Editing an antibody Fv against inhibitor of trypsin and Hageman factor

The target was inhibitor of trypsin and Hageman factor, from Lamiales.

Target sequence: MLIYFLSTCINICTLTGKKYKSEWPELVGLPGPQCKATIERDNPTVVVVLVPPPGWIDRDFCCNRVYVFLDDGGLCLFAPKLG

Starting heavy (HC) and light (LC) variable domains, each numbered sequentially: VH: QVQLVQSGAEVKKPGSSVKVSCKASGGTFDTEPIGWVRQAPGQGLEWVGSVVLVNGRTNYARKFQGRVTITADKSSNIAYMELTSLRFEDTAVYYCARYLVIFLPSGRGIYYRFRWVWGQGTTVTVSS VL: QSALTQPPSASGSPGQSVTISCTGTYNDVGNFNYVSWYQQHAGKVPKLMIFEVSKRPSGVPDRFSGSKSGNTASLTVSGLQAEDEADYYCSSRASEENPNVFGGGTKLTVL

The two are predicted to dock like this:
Amino acid sequence: MLIYFLSTCINICTLTGKKYKSEWPELVGLPGPQCKATIERDNPTVVVVLVPPPGWIDRDFCCNRVYVFLDDGGLCLFAPKLG
Amino acid sequence: QVQLVQSGAEVKKPGSSVKVSCKASGGTFDTEPIGWVRQAPGQGLEWVGSVVLVNGRTNYARKFQGRVTITADKSSNIAYMELTSLRFEDTAVYYCARYLVIFLPSGRGIYYRFRWVWGQGTTVTVSS
Amino acid sequence: QSALTQPPSASGSPGQSVTISCTGTYNDVGNFNYVSWYQQHAGKVPKLMIFEVSKRPSGVPDRFSGSKSGNTASLTVSGLQAEDEADYYCSSRASEENPNVFGGGTKLTVL
């Protein structure tokens, strides 16, 4: 039995003295795994969720999550951002 | 409701260049890639390349590197494919295409899916 | 010059099932789950039938199905109908930097 905490939504963003990158328009057109590695390196507080079509996403806003929407070739379709 | 409308047929001589346009109507080119695929007479589909509007990133098939330039004008919603040093084997129908992303409410979430939207095709004939 | 190998033709009678293969390498079909299948009737633009190996877009009947084993992806058309007569192309990811290759196409004839 695995305990899985990686996707716990934190919907109140903390006001700390440290500010991380929150948007990655430069990654559009890159493969999903490369996007995930780059985003999680740039912002260690988030977990990337790759969303190939078709997929389901939560409507809520999460400070610790970045959705990366993929096309049918596995490339990033939209600028990834916190949410 | 999104449509891709391409420029008209062209007849070109070997060694010349062609620039095919693809205009989106009923939507925008803001973030989604615009891809280009060609089909020679009696042949299969062949991917040429793509461009991402938000950052200008291009991806070209190795076969076309050095001869193809794919660009887009975000303000007019027009993408272009230019192929230089034309050869007889470049005779084909050239299609632009993009993903149409569909978001549908589903319970407390959103369902993400897509389909391809294809332009009507542009016939390019290379002959002497 | 297709990176993916398809049989040039396939056939079946109405009501039968036909399977079309698409063979690549580990570096495309084997390693990635981004195989797509397109249907093209003569004089028409291609239509996406299957993506991500086995998923159907909305509006594609469930008699079209996809699968993959090793470096070979398969499209199965069951309950063949006359309108299924068309050319069928597979597509896959070719590398991290070059995401698309197509198969040479298979002409499906309904007898």
């Amino acid at each position: 039995m695995l305990i899985y905490f990686l996707s716990t939504c934190i919907n109140i963003c903390t006001l700390t003295g440290k500010k991380y990158k929150s948007e990655w328009p430069e990654l559009v057109g890159l493969p999903g795994p490369q996007c995930k590695a780059t985003i999680e390196r740039d912002n260690p507080t988030v977990v990337v969720v790759l969303v190939p079509p078709p997929g389901w996403i939560d409507r809520d806003f999460c400070c610790n999550r970045v959705y990366v929407f993929l096309d049918d070739g596995g490339l990033c379709l939209f600028a990834p951002k916190l949410g | 409701q999104v449509q891709l409308v391409q420029s008209g047929a062209e007849v070109k001589k070997p060694g010349s260049s062609v620039k095919v346009s693809c205009k989106a109507s009923g939507g925008t080119f803001d973030t989604e890639p615009i891809g280009w695929v060609r089909q020679a007479p009696g042949q299969g589909l062949e991917w040429v390349g793509s461009v991402v509007l938000v950052n200008g990133r291009t991806n070209y098939a190795r076969k076309f590197q050095g001869r193809v330039t794919i660009t887009a004008d975000k303000s007019s919603n027009i993408a272009y494919m230019e192929l230089t040093s034309l050869r007889f084997e470049d005779t084909a129908v050239y299609y632009c295409a993009r993903y149409l992303v569909i978001f549908l409410p589903s319970g407390r979430g959103i369902y993400y899916r897509f389909r391809w939207v294809w332009g009507q095709g542009t016939t390019v004939t290379v002959s002497s | 010059q297709s990176a993916l190998t398809q049989p040039p033709s396939a056939s079946g009678s109405p009501g039968q099932s036909v399977t079309i293969s698409c063979t690549g390498t580990y570096n495309d079909v084997g390693n990635f789950n981004y195989v797509s299948w397109y249907q093209q009737h003569a004089g028409k633009v291609p239509k996406l039938m299957i993506f991500e190996v086995s998923k159907r877009p909305s509006g594609v009947p469930d008699r079209f199905s996809g699968s993959k084993s090793g470096n070979t992806a398969s499209l199965t058309v069951s309950g063949l109908q006359a309108e299924d007569e068309a050319d069928y192309y597979c597509s896959s990811r070719a590398s991290e930097e070059n995401p698309n290759v197509f198969g040479g196409g298979t002409k499906l004839t309904v007898l």

Nothing was tested at the bench, so every structure and every effect on binding is a model's prediction.

Mutant 1. The HC Y112P variant, edited in CDR-H3, looked like a worse predicted binder than the starting design, which remained the current lead. Neither had a reliable placement on the target, so there were no contacts to compare. Proline removes an aromatic ring and a backbone NH and restricts the loop's shape, any of which might have been costly.

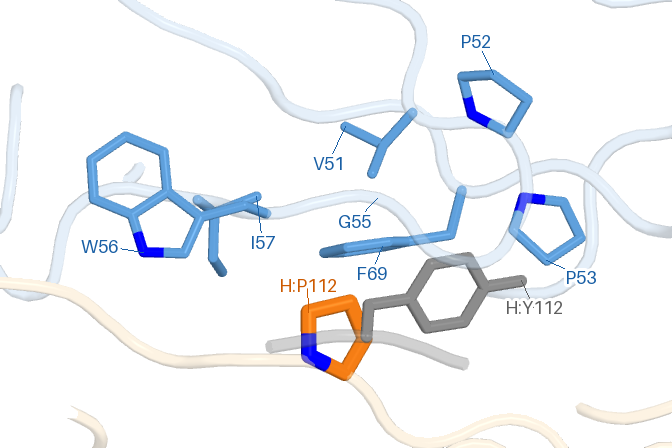
HC Y112P beside target V51 to P53, G55 to I57 and F69, with the old side chain gray, the new one orange and target residues blue. The close-ups each come from a single predicted structure, whose polar contacts are dashed; the text follows the consensus of the predictions, so the two can differ.

Mutant 2. Put simply, HC S106K in CDR-H3 left the binder predicted to stick about as tightly as the current lead, and it was not kept. The lead's pose was uncertain, whereas the mutant showed a hydrogen bond from the K106 backbone to target W56. A backbone bond does not require lysine, so there was no sign that the added charge was useful.

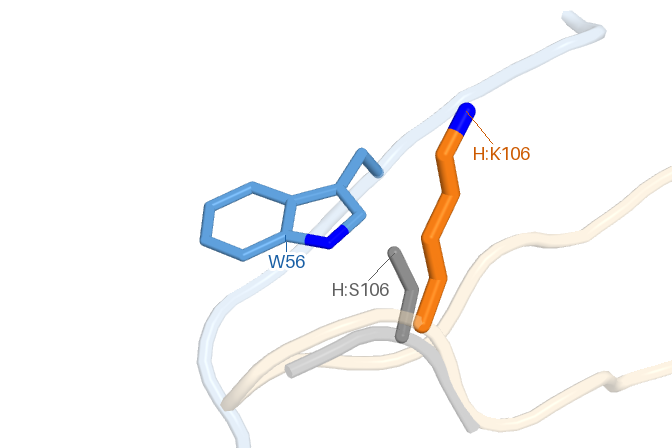
HC S106K beside target W56.

Mutant 3. The short version for LC R93Y in CDR-L3 was likely worse binding, so the current lead stayed. A flexible, positively charged side chain became a neutral aromatic one. The model could not place either design with confidence, which left the decline unexplained.

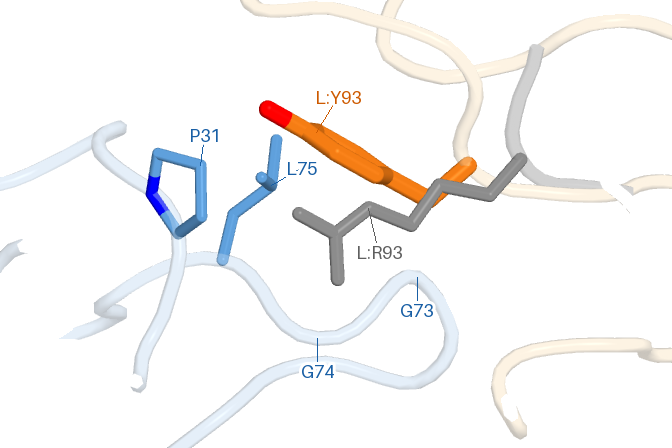
LC R93Y with target P31, G73, G74 and L75.

Mutant 4. With HC N59D in CDR-H2, the binder likely ranked below the current lead, and the edit was dropped. Aspartate is close to asparagine in shape, but it adds a negative charge and lacks the amide's hydrogen bond donor. With both poses unsettled, no contact could show whether either difference mattered.

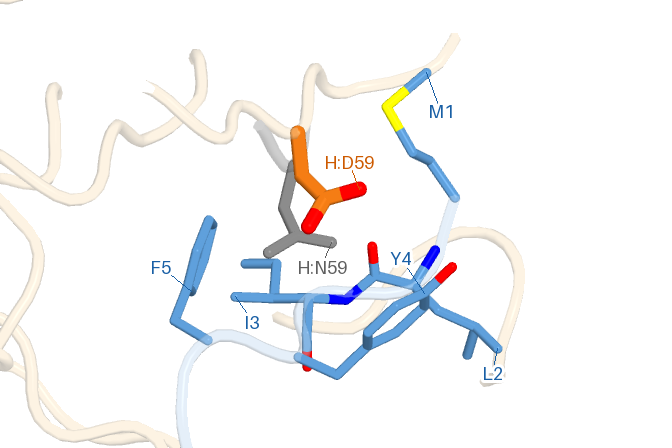
HC N59D with target M1 to F5, the old binder laid onto the new pose.

Mutant 5. With HC L104E in CDR-H3, predicted affinity rose, and this mutant became the current lead. The model could now place the Fv on the target, yet E104 made no consistent contact with it. Glutamate may have suited a water-exposed position better than leucine, or favored a useful loop shape, but the contacts did not explain the gain.

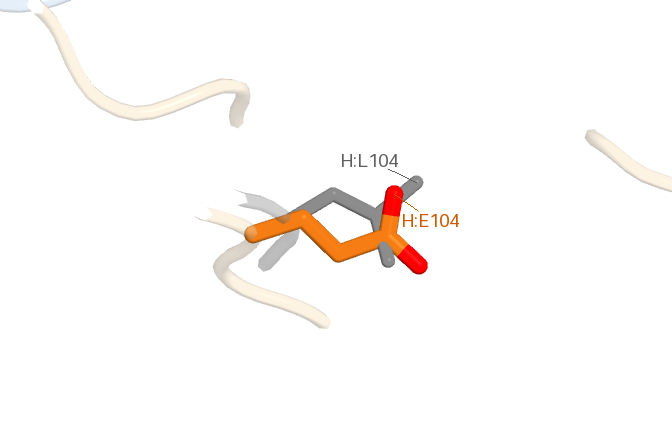
HC L104E, with no target residue close enough to be drawn.

Mutant 6. With HC T31S in CDR-H1, the binder was predicted to grip the target better, and the edit joined L104E in the current lead. T31 had only grazed F78 in a target loop, whereas S31 settled against it. Serine is threonine without the methyl group, so the smaller residue plausibly let CDR-H1 approach the aromatic ring more closely.

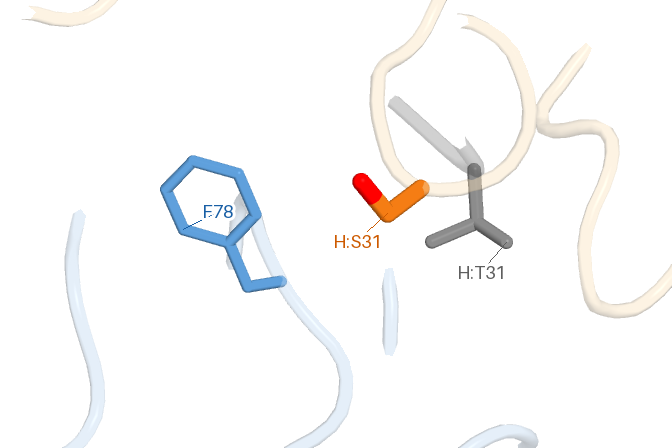
HC T31S beside target F78.

Mutant 7. The HC V52I variant, edited in CDR-H2, looked like a worse predicted binder than the current lead and was set aside. Valine and isoleucine both rested against target V28, so the extra carbon found no new partner. Elsewhere, HC Y99 lost its hydrogen bond to the backbone of target D72. The larger side chain may have nudged an already snug fit out of alignment.

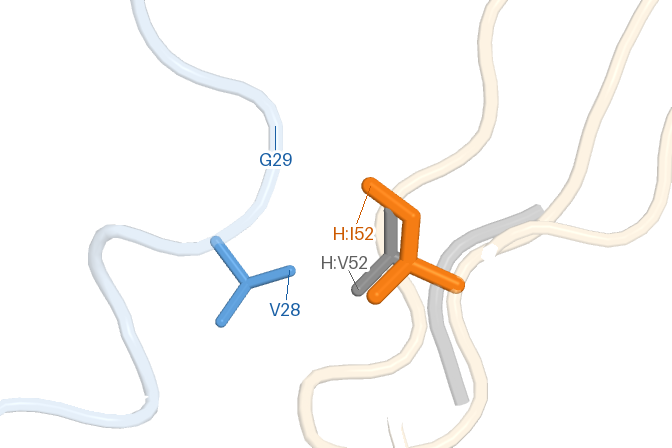
HC V52I with target V28 and G29.

Mutant 8. Put simply, HC F103L/LC E97K, in CDR-H3 and CDR-L3, made the binder stick more tightly in the prediction, and both edits entered the current lead. HC F103 had lain against target F69 and F78, but L103 had no lasting contact, and LC position 97 had none before or after.

The interface shifted around them. The HC S106 backbone gained a hydrogen bond to target W56, LC R93 came against target L75, and LC E96 met target P31. Meanwhile, HC Y99 lost its bond to the target D72 backbone, the HC G107 backbone lost its bond to target R59, and HC Y112 left target V51. A smaller side chain or the reversed charge may have let the loops reseat, but neither edit was tested alone, so the credit belonged to the pair.

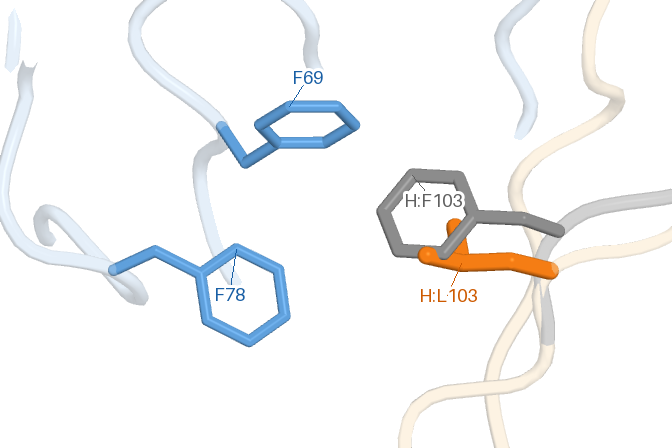
HC F103L with target F69 and F78.

Mutant 9. The short version for HC F114T in CDR-H3 was likely much worse binding, and the current lead was unchanged. F114 had touched both target P53 and D72, while threonine reached only P53. HC W116 also stopped leaning on D72, and the hydrogen bonds from LC K55 and LC R93 to the backbones of target P53 and G73 disappeared. A new contact between LC F51 and target P54 did not compensate. The broad ring probably filled the space between the target's loops and steadied neighbors on both antibody chains.

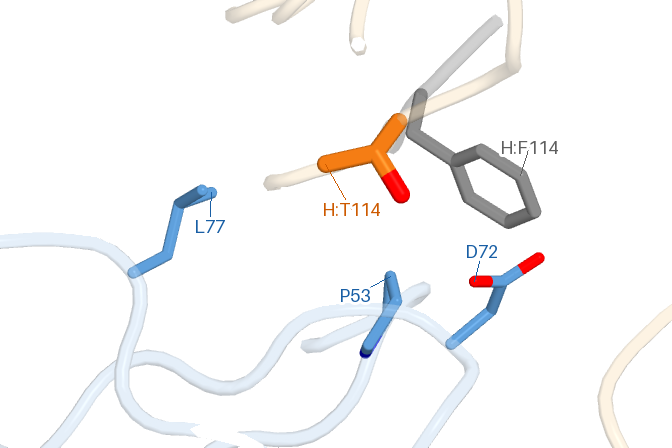
HC F114T with target P53, D72 and L77.

Mutant 10. With LC Y34R in CDR-L1, the binder likely ranked far below the current lead, and the edit was rejected. Y34 had lain over target G73 and G74, whereas arginine sat against D72 and G73 and hydrogen-bonded to the D72 backbone. LC R93 gained a salt bridge with target D71, HC F114 also reached D71, and HC E32 met target F78.

However, HC W116 lost both its hydrogen bond and its close fit to target D72, and HC Y112 left target L77. Glycines expose flat backbone that suits an aromatic ring, and arginine apparently traded that fit for a poorer arrangement, despite the new salt bridge.

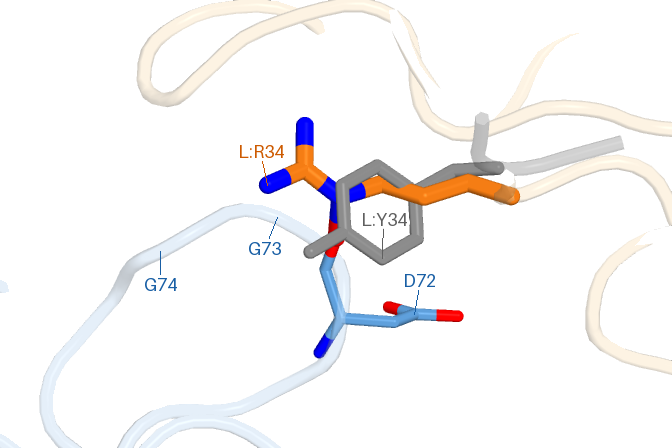
LC Y34R with target D72, G73 and G74, the old binder laid onto the new pose.

Mutant 11. With LC R93Y, now made in the current lead, predicted affinity fell sharply, and the edit was not kept. R93 had hydrogen-bonded to the backbone of target G73 and rested against target L75. With tyrosine, the Fv had no dependable pose. Arginine offers a long hydrocarbon stem and a hydrogen-bonding tip, a combination that a rigid ring probably could not reproduce. The direction agreed with mutant 3.

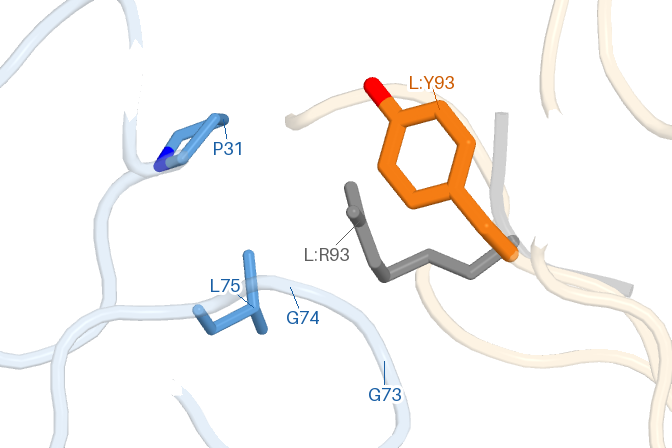
LC R93Y with target P31, G73, G74 and L75, the variant laid onto the earlier design's pose.

Mutant 12. With HC R57N in CDR-H2, the binder was predicted to grip far worse than the current lead, which was retained. R57 had hydrogen-bonded to the backbones of target E26 and V28, where a helix gives way to a loop, and lain along G29 and L30. Asparagine kept only the bond to V28, and LC R93 also lost contact with target L75. The amide could still donate a hydrogen bond, but it was probably too short to cover this stretch.

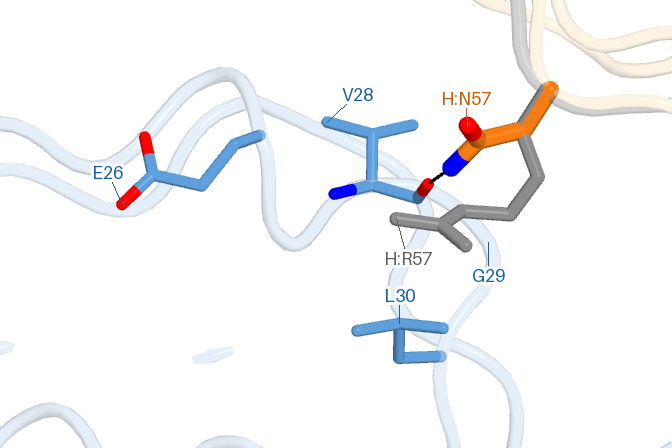
HC R57N with target E26, V28, G29 and L30.

Mutant 13. The LC Y34T variant looked like a much worse predicted binder than the current lead and was discarded. Tyrosine had covered target G73 and G74, and with threonine the model no longer placed the Fv reliably. Threonine has a hydroxyl but no broad face. Together with mutant 10, this suggested that the ring mattered, since neither a long charged residue nor a small polar one could stand in for it.

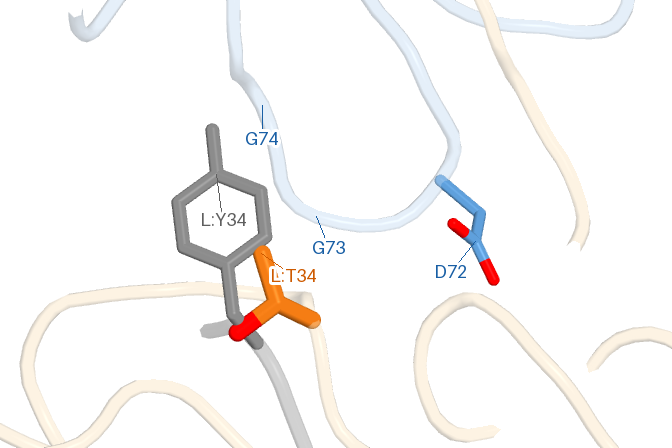
LC Y34T with target D72, G73 and G74, the variant laid onto the earlier design's pose.

Mutant 14. Put simply, HC Y111R in CDR-H3 was expected to make the binder stick far less tightly, so the current lead kept its tyrosine. Y111 had lain against target P54 and G55, where a loop enters a strand, while arginine only brushed G55 and W56. HC Y112 gained contact with G55, without rescuing the mutant. Aromatic rings stack well on proline and glycine, and the flexible, charged replacement probably covered that surface poorly.

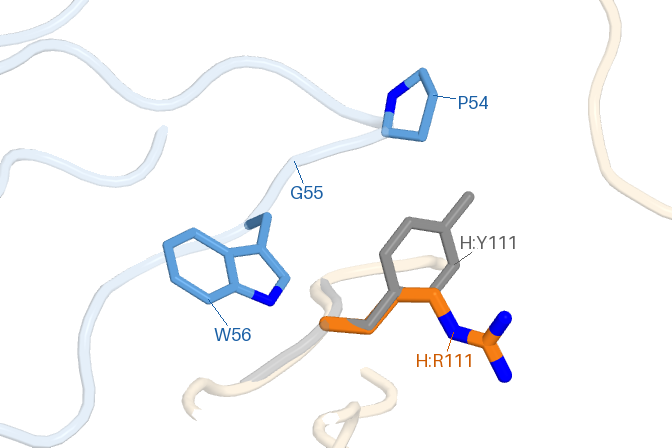
HC Y111R with target P54, G55 and W56.

Mutant 15. The short version for HC Y112F/LC R93L was likely much worse binding, and neither edit was carried forward. In the current lead, HC Y112 nestled among target P52, P53, F69 and L77, paired its backbone with that of G55, and hydrogen-bonded to the L70 backbone. LC R93 held target G73 and L75. The mutant had no trustworthy pose.

Phenylalanine lacks tyrosine's hydroxyl and leucine lacks arginine's polar tip, so each edit removed a group able to bond to target backbone. Their effects could not be separated, and mutant 11 had shown that replacing R93 alone could do comparable damage.

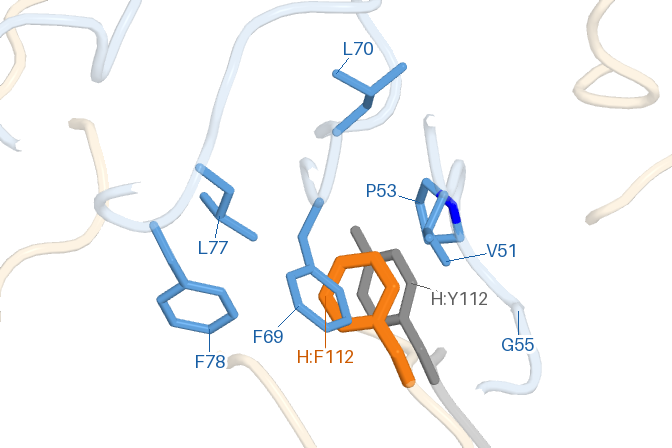
HC Y112F with target V51, P53, G55, F69, L70, L77 and F78.

Mutant 16. With HC S106D/LC R93F, the binder likely ranked far below the current lead, and both edits were dropped. HC S106 had bonded to target W56 through its backbone, whereas D106 hydrogen-bonded to W56 and used its backbone to reach target R59. LC F93 lay against target D72 and G74, giving up arginine's bond to G73 and its contact with L75.

HC Y99 gained a hydrogen bond to target D72, HC R108 met target W56, and HC Y112 met target V51. In exchange, the HC G109 backbone lost its bond to target R59, HC W116 no longer leaned on D72, and LC Y34 left target G73. Losing R93 was a plausible cause, since every mutant replacing it had fared worse, but the share due to S106D remained unknown.

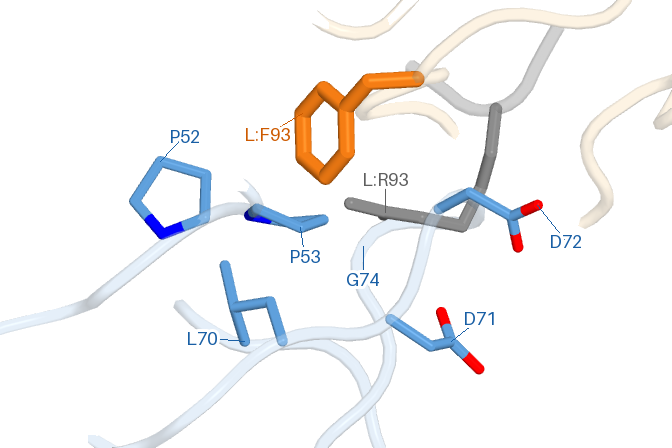
LC R93F with target P52, P53, L70, D71, D72 and G74, the old binder laid onto the new pose.

The best design overall was mutant 8, carrying HC T31S/F103L/L104E and LC E97K. It was predicted to bind far better than the start, with moderate confidence in its interface. Of the edited residues, only HC S31 consistently touched the target, resting on F78 and hydrogen-bonding to the L77 backbone.

Final sequences: VH: QVQLVQSGAEVKKPGSSVKVSCKASGGTFDSEPIGWVRQAPGQGLEWVGSVVLVNGRTNYARKFQGRVTITADKSSNIAYMELTSLRFEDTAVYYCARYLVILEPSGRGIYYRFRWVWGQGTTVTVSS VL: QSALTQPPSASGSPGQSVTISCTGTYNDVGNFNYVSWYQQHAGKVPKLMIFEVSKRPSGVPDRFSGSKSGNTASLTVSGLQAEDEADYYCSSRASEKNPNVFGGGTKLTVL

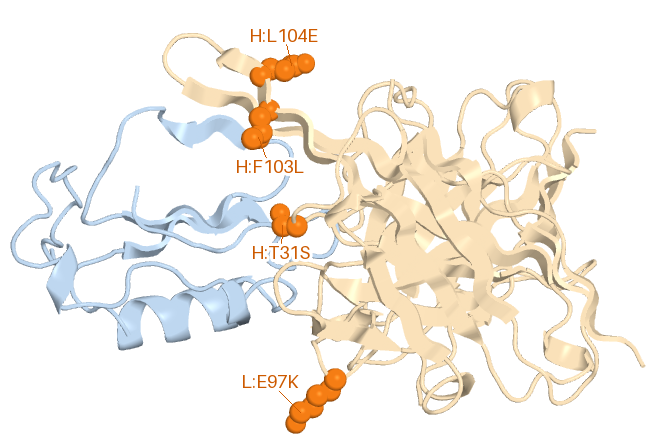
The whole final complex, with the target pale blue, the binder pale orange and side chains that differ from the start shown as orange spheres.

For this target, the predictions favored aromatic rings over its proline- and glycine-rich surfaces: HC Y111 on P54 and G55, HC F114 between P53 and D72, and LC Y34 on G73 and G74. HC Y112 sat in the hydrophobic patch around F69 and L77, though its hydroxyl was never tested alone. They also favored long hydrogen bond donors, with HC R57 along the target's E26 to L30 stretch and LC R93 at G73 and L75. Compact residues suited HC 31, beside target F78, and HC 52, beside target V28.

Contacts left unedited supported these positions. HC N55 bonded to the target backbone at P25, E26 and V28, HC I110 paired backbones with target I57, HC Y99 and W116 held the D72 region, and LC F51 and K55 held target P53. The predictions favored keeping HC E104 and the HC L103/LC K97 pair, whose benefits appeared indirect. They argued against adding bulk at HC 52, replacing either key arginine, or trading the interface rings for small or charged side chains, even where the trade created a new hydrogen bond or salt bridge.